Mutating a nanobody against a bacterial DUF3224 protein

The starting design is a nanobody (VHH) of 117 residues: QVQLVESGGGLVQPGGSLRLSCAASRSLLEFLRVGWYRQAPGKERESVASHYFWGKPDYADSVKGRFTISRDNAKNTVYLQMNSLKPEDTAVYYCTTRDTESLERSWGQGTQVTVSS

Its target is a bacterial DUF3224 domain-containing protein: MEVRGEFEISMKPAEPGDETFGDLILDKKYHGALTAVSRGRMLAFRTETEGSAGYTAMEQVSGTLDGRKGSFVLLHHGLMKAGTPVEWGVTVVPDSGTEELAGLSGEMQIFPVDGRHEYVLRYTIEP

Predicted structure:
């Protein structure tokens, strides 16, 4: 299955005090085939080389996917080298699906569209 | 794309000051990093200043102590305060952002800064 939609995101520091790592709270509202809200936490690190950084995040999503109600967790990661992304991905954490989303697996791609975030979710649900 | 609109460039004498502004069409809270690059005629574009969502700003060695990047999240605006300007600072200055989720980089159209003796 492949579905599309958009989401809105806001980001804020969890609490200041450690400048070594970014510790950020993420909130999203998904629209489209995935109609849901989410909260996540990102841990990030930048190096002394400008534009080189890494991050990981966990994001719990709750709502409906193609009419199926439930929740699941997305794992995010990304690496940048001197301003260029070199690795990144968004994956459903195995066995994180609940209710009608039990057995969900998949991957998400995110692109900008006219200053908004579009997603494409490719997923399967095992019986 | 995010629209980024720079302003505040112009002609200034050596030793003078300018403040550049960059208005973003979206919340700055969506960006992992904001920054300023510049490009002089016949030269490659170079980073001047950048600021990740956390930590201290970074500066090119040639501008440390003279330039200051800052942001106003309520106005969705990034600033570059340029003091003690030198002829070597003459360039087109570009605002740039990096989206947190898509990792897309966006650029402004640029604003000309000319430091003439």
């Amino acid at each position: 299955m492949e579905v599309r939609g958009e989401f809105e995101i806001s980001m804020k520091p969890a609490e200041p005090g450690d400048e070594t790592f970014g510790d950020l709270i993420l909130d999203k509202k998904y629209h489209g085939a995935l109609t849901a809200v989410s909260r996540g936490r990102m841990l990030a690190f930048r190096t002394e080389t400008e534009g080189s950084a890494g991050y990981t995040a966990m994001e719990q999503v709750s709502g409906t996917l193609d009419g199926r109600k439930g929740s699941f967790v997305l794992l995010h990661h990304g690496l940048m080298k001197a301003g260029t992304p070199v690795e990144w991905g968004v994956t459903v954490v195995p066995d994180s699906g609940t209710e009608e989303l039990a057995g969900l697996s998949g991957e998400m791609q995110i692109f900008p569209v006219d200053g908004r975030h579009e997603y494409v979710l490719r997923y399967t649900i095992e019986p | 794309q995010v629209q980024l609109v720079e302003s505040g460039g112009g002609l200034v004498q050596p030793g003078g000051s300018l403040r550049l502004s960059c208005a973003a069409s979206r919340s700055l809270l969506e960006f992992l990093r904001v920054g300023w690059y510049r490009q002089a005629p016949g030269k490659e574009r170079e980073s001047v200043a950048s600021h990740y969502f956390w930590g201290k700003p970074d500066y090119a060695d040639s501008v440390k102590g003279r330039f200051t990047i800052s942001r106003d999240n309520a106005k969705n605006t990034v600033y570059l305060q340029m003091n003690s300007l030198k002829p070597e600072d003459t360039a087109v200055y570009y605002c740039t952002t990096r989206d947190t989720e898509s990792l897309e980089r966006s650029w402004g159209q640029g604003t000309q800064v000319t430091v003439s003796s």

Nothing here is measured in a lab: the structures and the effect of each mutation are all computed. Residues are numbered sequentially along each chain, not by an antibody scheme.

The nanobody sits on a surface made largely of strands, mainly using CDR2 and CDR3. In CDR2, Tyr52, Phe53 and Trp54 cover a patch that includes the target's Phe21, Leu24, Ala44 and Arg46. CDR3, from Arg98 to Glu104, lies across the target's Ile9, Met11, Tyr55, Trp88 and His117, among others. Salt bridges join the binder's Arg33, Asp58 and Glu101 to the target's Glu50, Arg46 and Lys28, respectively.

Candidate 1. D99Y, in CDR3, is predicted to be damaging, so the starting design stays. The binder's Asp99 rests against the target's His117 and hydrogen bonds to it. Tyrosine is much longer and uncharged, and probably cannot reproduce that close polar pairing. The mutant has no reliable modelled placement, so its own contacts are unknown.

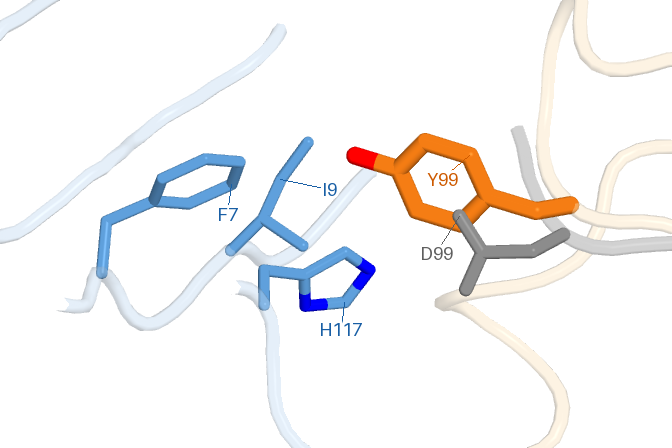
D99Y is overlaid on the earlier design's pose, with the old side chain in gray, the new one in orange and the target's Phe7, Ile9 and His117 in blue. These views use one predicted model apiece and draw its polar contacts as dashes; the description keeps to bonds found in a majority of the models.

Candidate 2. L29W, in CDR1, ranks better and is carried forward. Leu29 only grazes the target's Met11, whereas tryptophan lies against both Met11 and Pro13. The broad indole ring plausibly covers a nonpolar patch that leucine can hardly reach. The gain comes even though the binder's Arg26 loses touch with the target's Gly115.

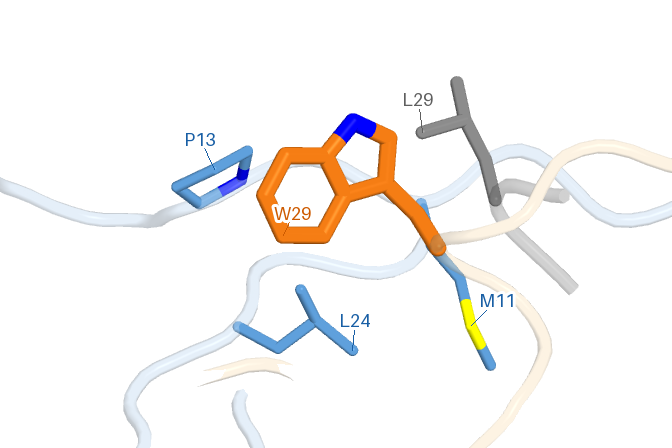
L29W is shown beside the target's Met11, Pro13 and Leu24.

Candidate 3. E101G, in CDR3, is computed to be strongly unfavorable and is dropped. In the best design so far, Glu101 runs past the target's Ile9, Met11, Ile110 and His117 and forms a salt bridge with Lys28. Glycine offers neither the carbon chain nor the charge, and it may loosen the loop too. Any of these could explain why no dependable pose emerges.

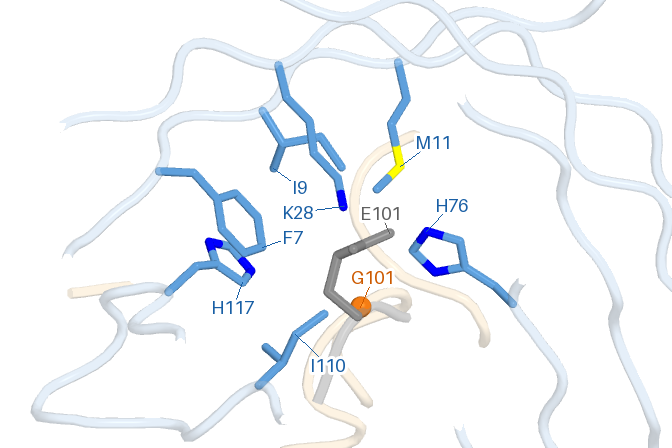
E101G appears among target residues including Ile9, Lys28, Ile110 and His117.

Candidate 4. With W54L, in CDR2, the nanobody is predicted to bind far worse, so tryptophan stays. Trp54 spreads over the target's Phe21, Gly22, Ala44, Phe45 and Arg46, while the leucine variant cannot be placed with confidence. Leucine is still hydrophobic, which suggests that this site also needs the size or flatness of the ring.

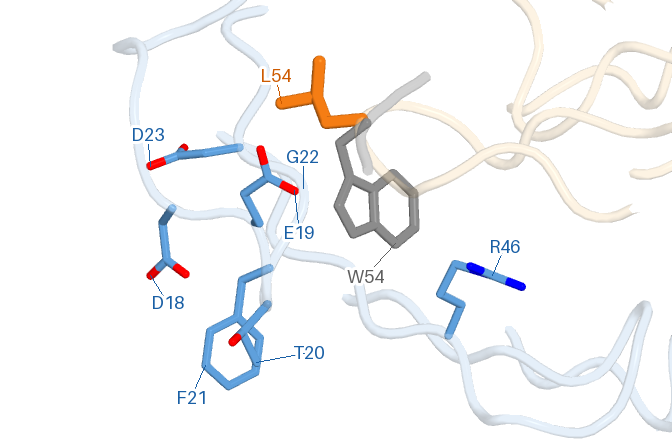
W54L is laid onto the earlier pose near the target's Phe21, Gly22 and Arg46.

Candidate 5. The predicted effect of W54G is strongly negative, and it is not kept. Glycine removes the whole side chain that spans from the target's Phe21 to Arg46, and the binding mode is again uncertain. As with leucine, the likely cost is the lost ring surface.

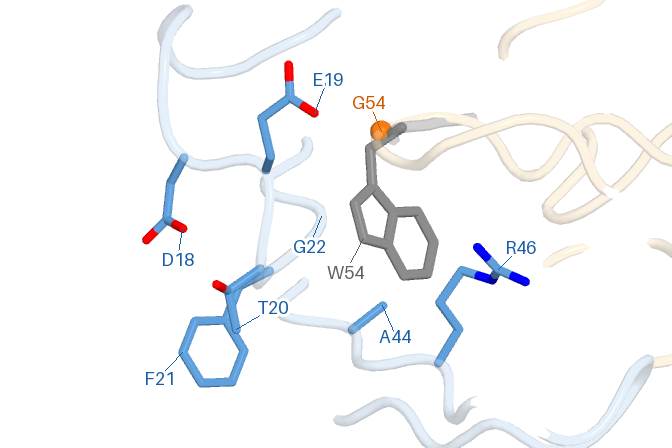
W54G is superimposed on the earlier pose, with the target's Phe21, Gly22, Ala44 and Arg46.

Candidate 6. S102G, in CDR3, ranks far worse and is discarded. In the best design so far, Ser102 nestles against the target's Ile110 and Phe111; with glycine there is no trustworthy pose. Those contacts alone hardly explain so large a drop. One possibility is that glycine makes the backbone too flexible to hold the neighboring binder residues Glu101 and Leu103 in place.

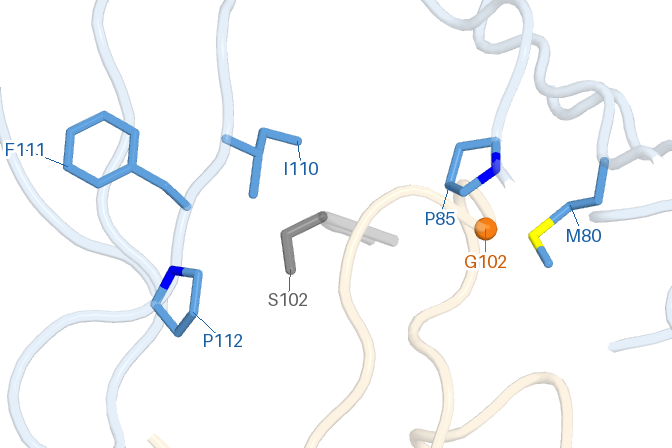
S102G is set on the earlier pose next to the target's Ile110, Phe111 and Pro112.

Candidate 7. W54D is predicted to be severely damaging, and Trp54 remains. Aspartate might seem a partner for the target's Arg46, but the variant yields no convincing pose to support that pairing. A short, charged side chain is probably a poor substitute for a ring lying over the target's Phe21, Gly22 and Ala44. Together with leucine and glycine, it points to a need for a large aromatic face.

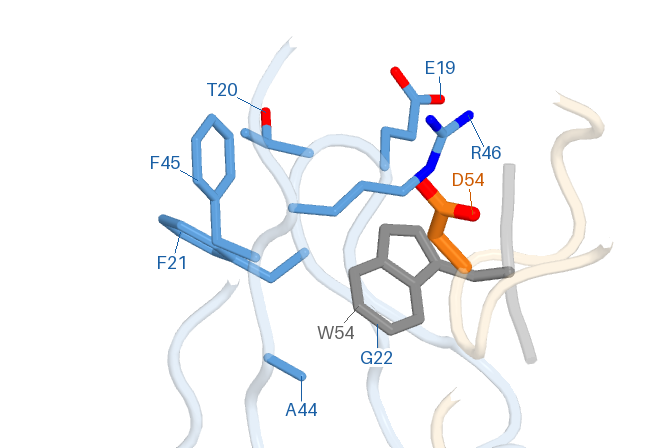
W54D is drawn with the target's Phe21, Gly22, Ala44, Phe45 and Arg46.

Candidate 8. L103M, in CDR3, is computed to be favorable and joins L29W in the best design so far. Leu103 touches the target's Tyr55, Pro85 and Trp88. Methionine keeps these partners and also reaches the target's Met80. Its longer, unbranched chain presumably adapts more easily to this hydrophobic pocket, and sulfur generally sits well against aromatic rings.

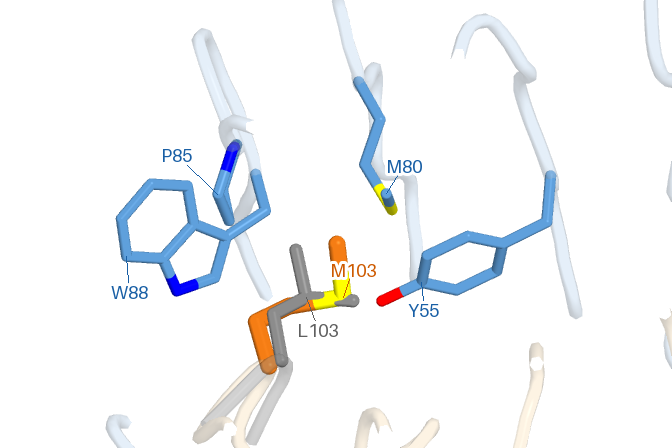
L103M is shown with the target's Tyr55, Met80, Pro85 and Trp88.

Candidate 9. F53L, in CDR2, is predicted to bind much worse and is left behind. Phe53 now contacts the target's Gly22, Leu24, Met42 and Ala44; leucine keeps only Leu24 and picks up Met11. The binder's Trp29 and Trp54 gain contacts, including a backbone hydrogen bond from Trp29 to the target's Met11. However, its Arg26 and Ser47 lose hydrogen bonds to the target's His117 and Glu50, and its Glu30 leaves Met11. The smaller side chain seems to underfill the site and shift how the nanobody sits.

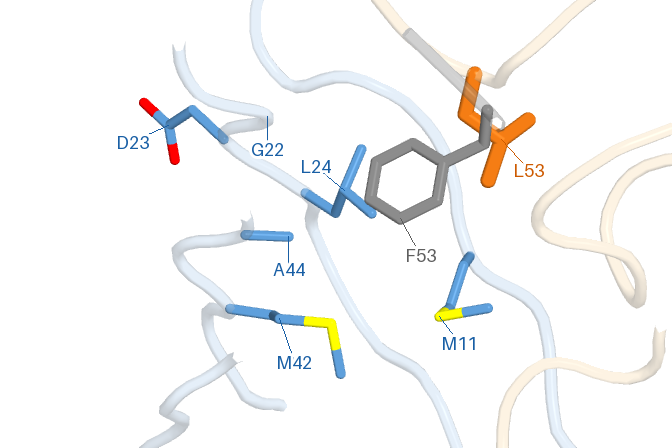
F53L appears beside the target's Met11, Gly22, Leu24, Met42 and Ala44.

Candidate 10. E101R has a large negative predicted effect, so glutamate is retained. Glu101 pairs with the target's Lys28 while tucked among Phe7, Ile9, Met11, Ile110 and His117. Arginine would bring extra bulk and a like charge toward that lysine, although its pose is too uncertain to read. Since glycine also fares badly, the acidic group probably matters.

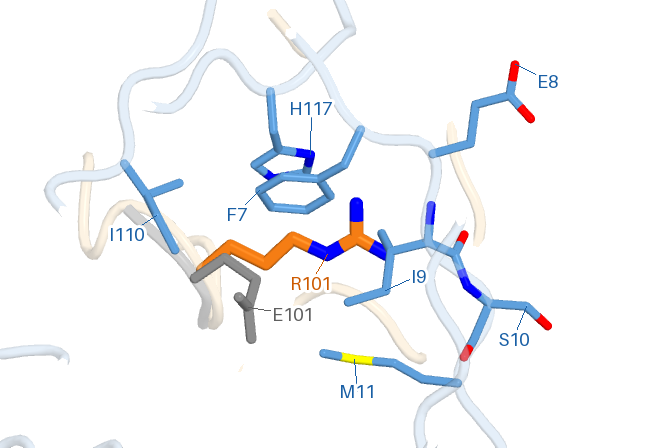
E101R is overlaid on the earlier pose among the target's Phe7, Ile9, Met11, Ile110 and His117.

Candidate 11. W29F ranks worse, and the tryptophan is kept. Phenylalanine meets the same target residues, Met11 and Pro13, but the binder's Arg26 loses its hydrogen bond to the target's His117. Tryptophan outranks both leucine and phenylalanine here, so its greater area may be what counts.

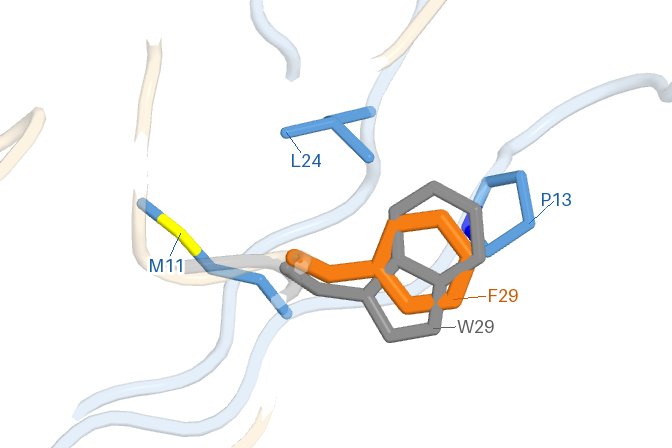
W29F is drawn next to the target's Met11, Pro13 and Leu24.

Candidate 12. Y52F in CDR2 and R98T in CDR3, made together, are predicted to be advantageous, and both are carried forward. Phe52 gives up tyrosine's hydrogen bond to the backbone of the target's Gly51, but stays against Arg46 and Ala53 and now leans on Gly51 and Met80. Thr98 keeps the target's Met80 while losing arginine's contact with Pro85 and its hydrogen bond to the Gly83 backbone. Elsewhere, the binder's Arg33 reaches the target's Gly51, the binder's Ser102 gains a backbone hydrogen bond to the target's Trp88, and the binder's Met103 trades the target's Met80 for Gly78. The trimmed side chains may let the loops settle more snugly, but neither mutation can be credited alone.

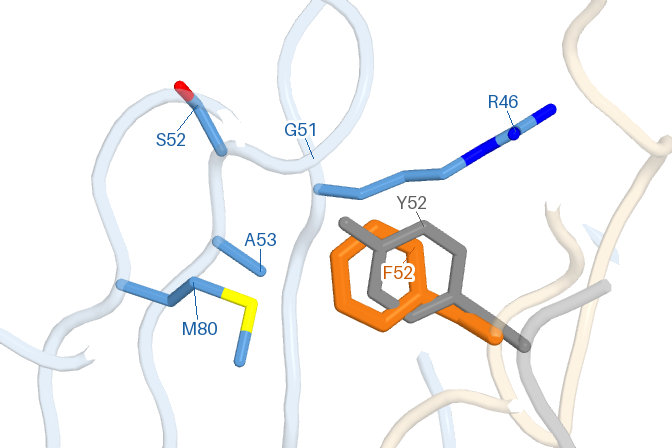
Y52F is shown with the target's Arg46, Gly51, Ser52, Ala53 and Met80.

Candidate 13. S50Y, in CDR2, is computed to be highly unfavorable and is not adopted. Ser50 hydrogen bonds to the target's Glu50. Tyrosine instead presses against the target's Glu50 and Gly51 and bonds to the Gly51 backbone. Meanwhile the binder's Arg33 loses both its salt bridge to Glu50 and its contact with Gly51, and the binder's Asp58 no longer touches Glu50. The ring appears to crowd out a polar network worth more than its own new contacts.

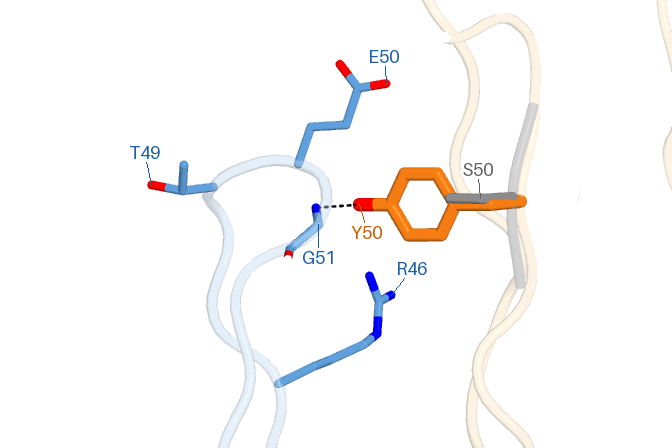
S50Y appears near the target's Arg46, Thr49, Glu50 and Gly51.

Candidate 14. F52E ranks far worse, so Phe52 stays. Glutamate forms a salt bridge with the target's Arg46 but abandons the ring's contacts with Gly51, Ala53 and Met80. The binder's Ser50 and Asp58 also lose hold of the target's Glu50, and its Arg33 leaves Gly51, although its Met103 regains Met80. The new charge pair apparently cannot repay the lost packing and the disturbance around this target loop.

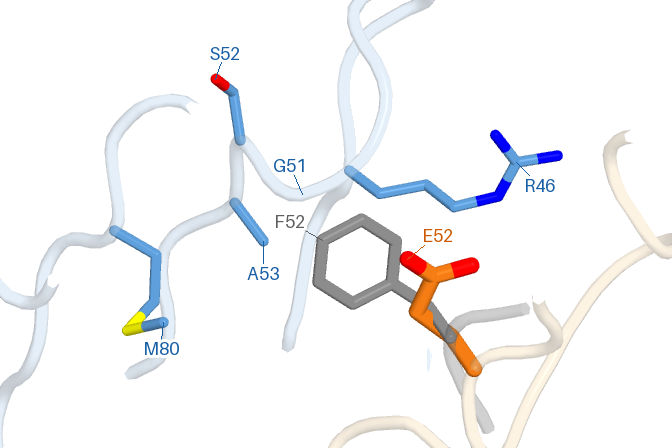
F52E is drawn beside the target's Arg46, Gly51, Ala53 and Met80.

Candidate 15. M103F is predicted to bind worse, and methionine is retained. Both side chains touch the target's Tyr55, Gly78, Pro85 and Trp88, so the contacts do not explain the difference. Given that methionine also outranks leucine, the pocket may prefer a flexible chain to a branched or rigid one.

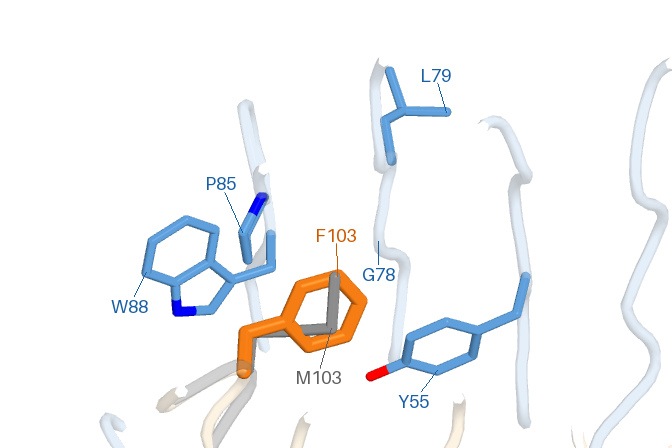
M103F is shown among the target's Tyr55, Gly78, Pro85 and Trp88.

The best design overall is candidate 12, which carries L29W, Y52F, R98T and L103M. It ranks far better than the start, and its interface is predicted with confidence.

Its sequence is: QVQLVESGGGLVQPGGSLRLSCAASRSLWEFLRVGWYRQAPGKERESVASHFFWGKPDYADSVKGRFTISRDNAKNTVYLQMNSLKPEDTAVYYCTTTDTESMERSWGQGTQVTVSS

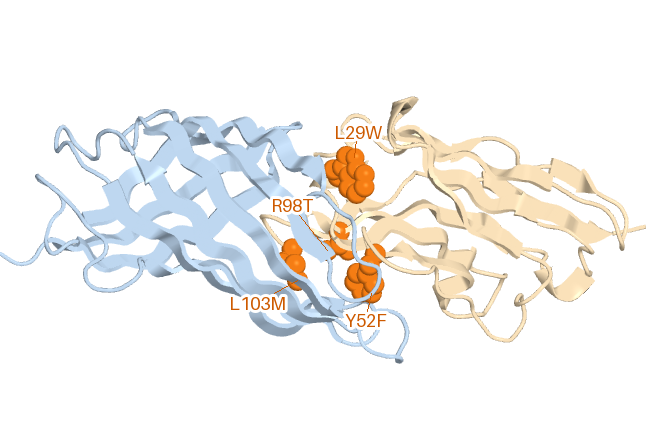
The whole final complex is shown with the target in pale blue, the binder in pale orange and the side chains changed by L29W, Y52F, R98T and L103M as orange spheres.

For this target, the predictions favor a row of aromatic side chains in the binder's CDR2. That means Trp54 over the target's Phe21 and Arg46, Phe53 against its Leu24 and Met42, and a ring at position 52 beside its Arg46 and Ala53. Phenylalanine at 52 and threonine at 98 are supported as an improvement only as a pair. They also favor a broad tryptophan at binder position 29, over the target's Met11 and Pro13, and a flexible methionine at 103, against the target's Tyr55, Pro85 and Trp88.

On the polar side, the predictions favor keeping the binder's Glu101 paired with the target's Lys28, and the binder's Asp99 with the target's His117. A small serine at binder position 50 appears to leave room for the binder's Arg33 to reach the target's Glu50. The things to avoid in the binder, by these predictions, are smaller nonaromatic residues at 52 to 54, glycine at 101 or 102, a reversed charge at 101, and bulky rings at 50, 99 or 103.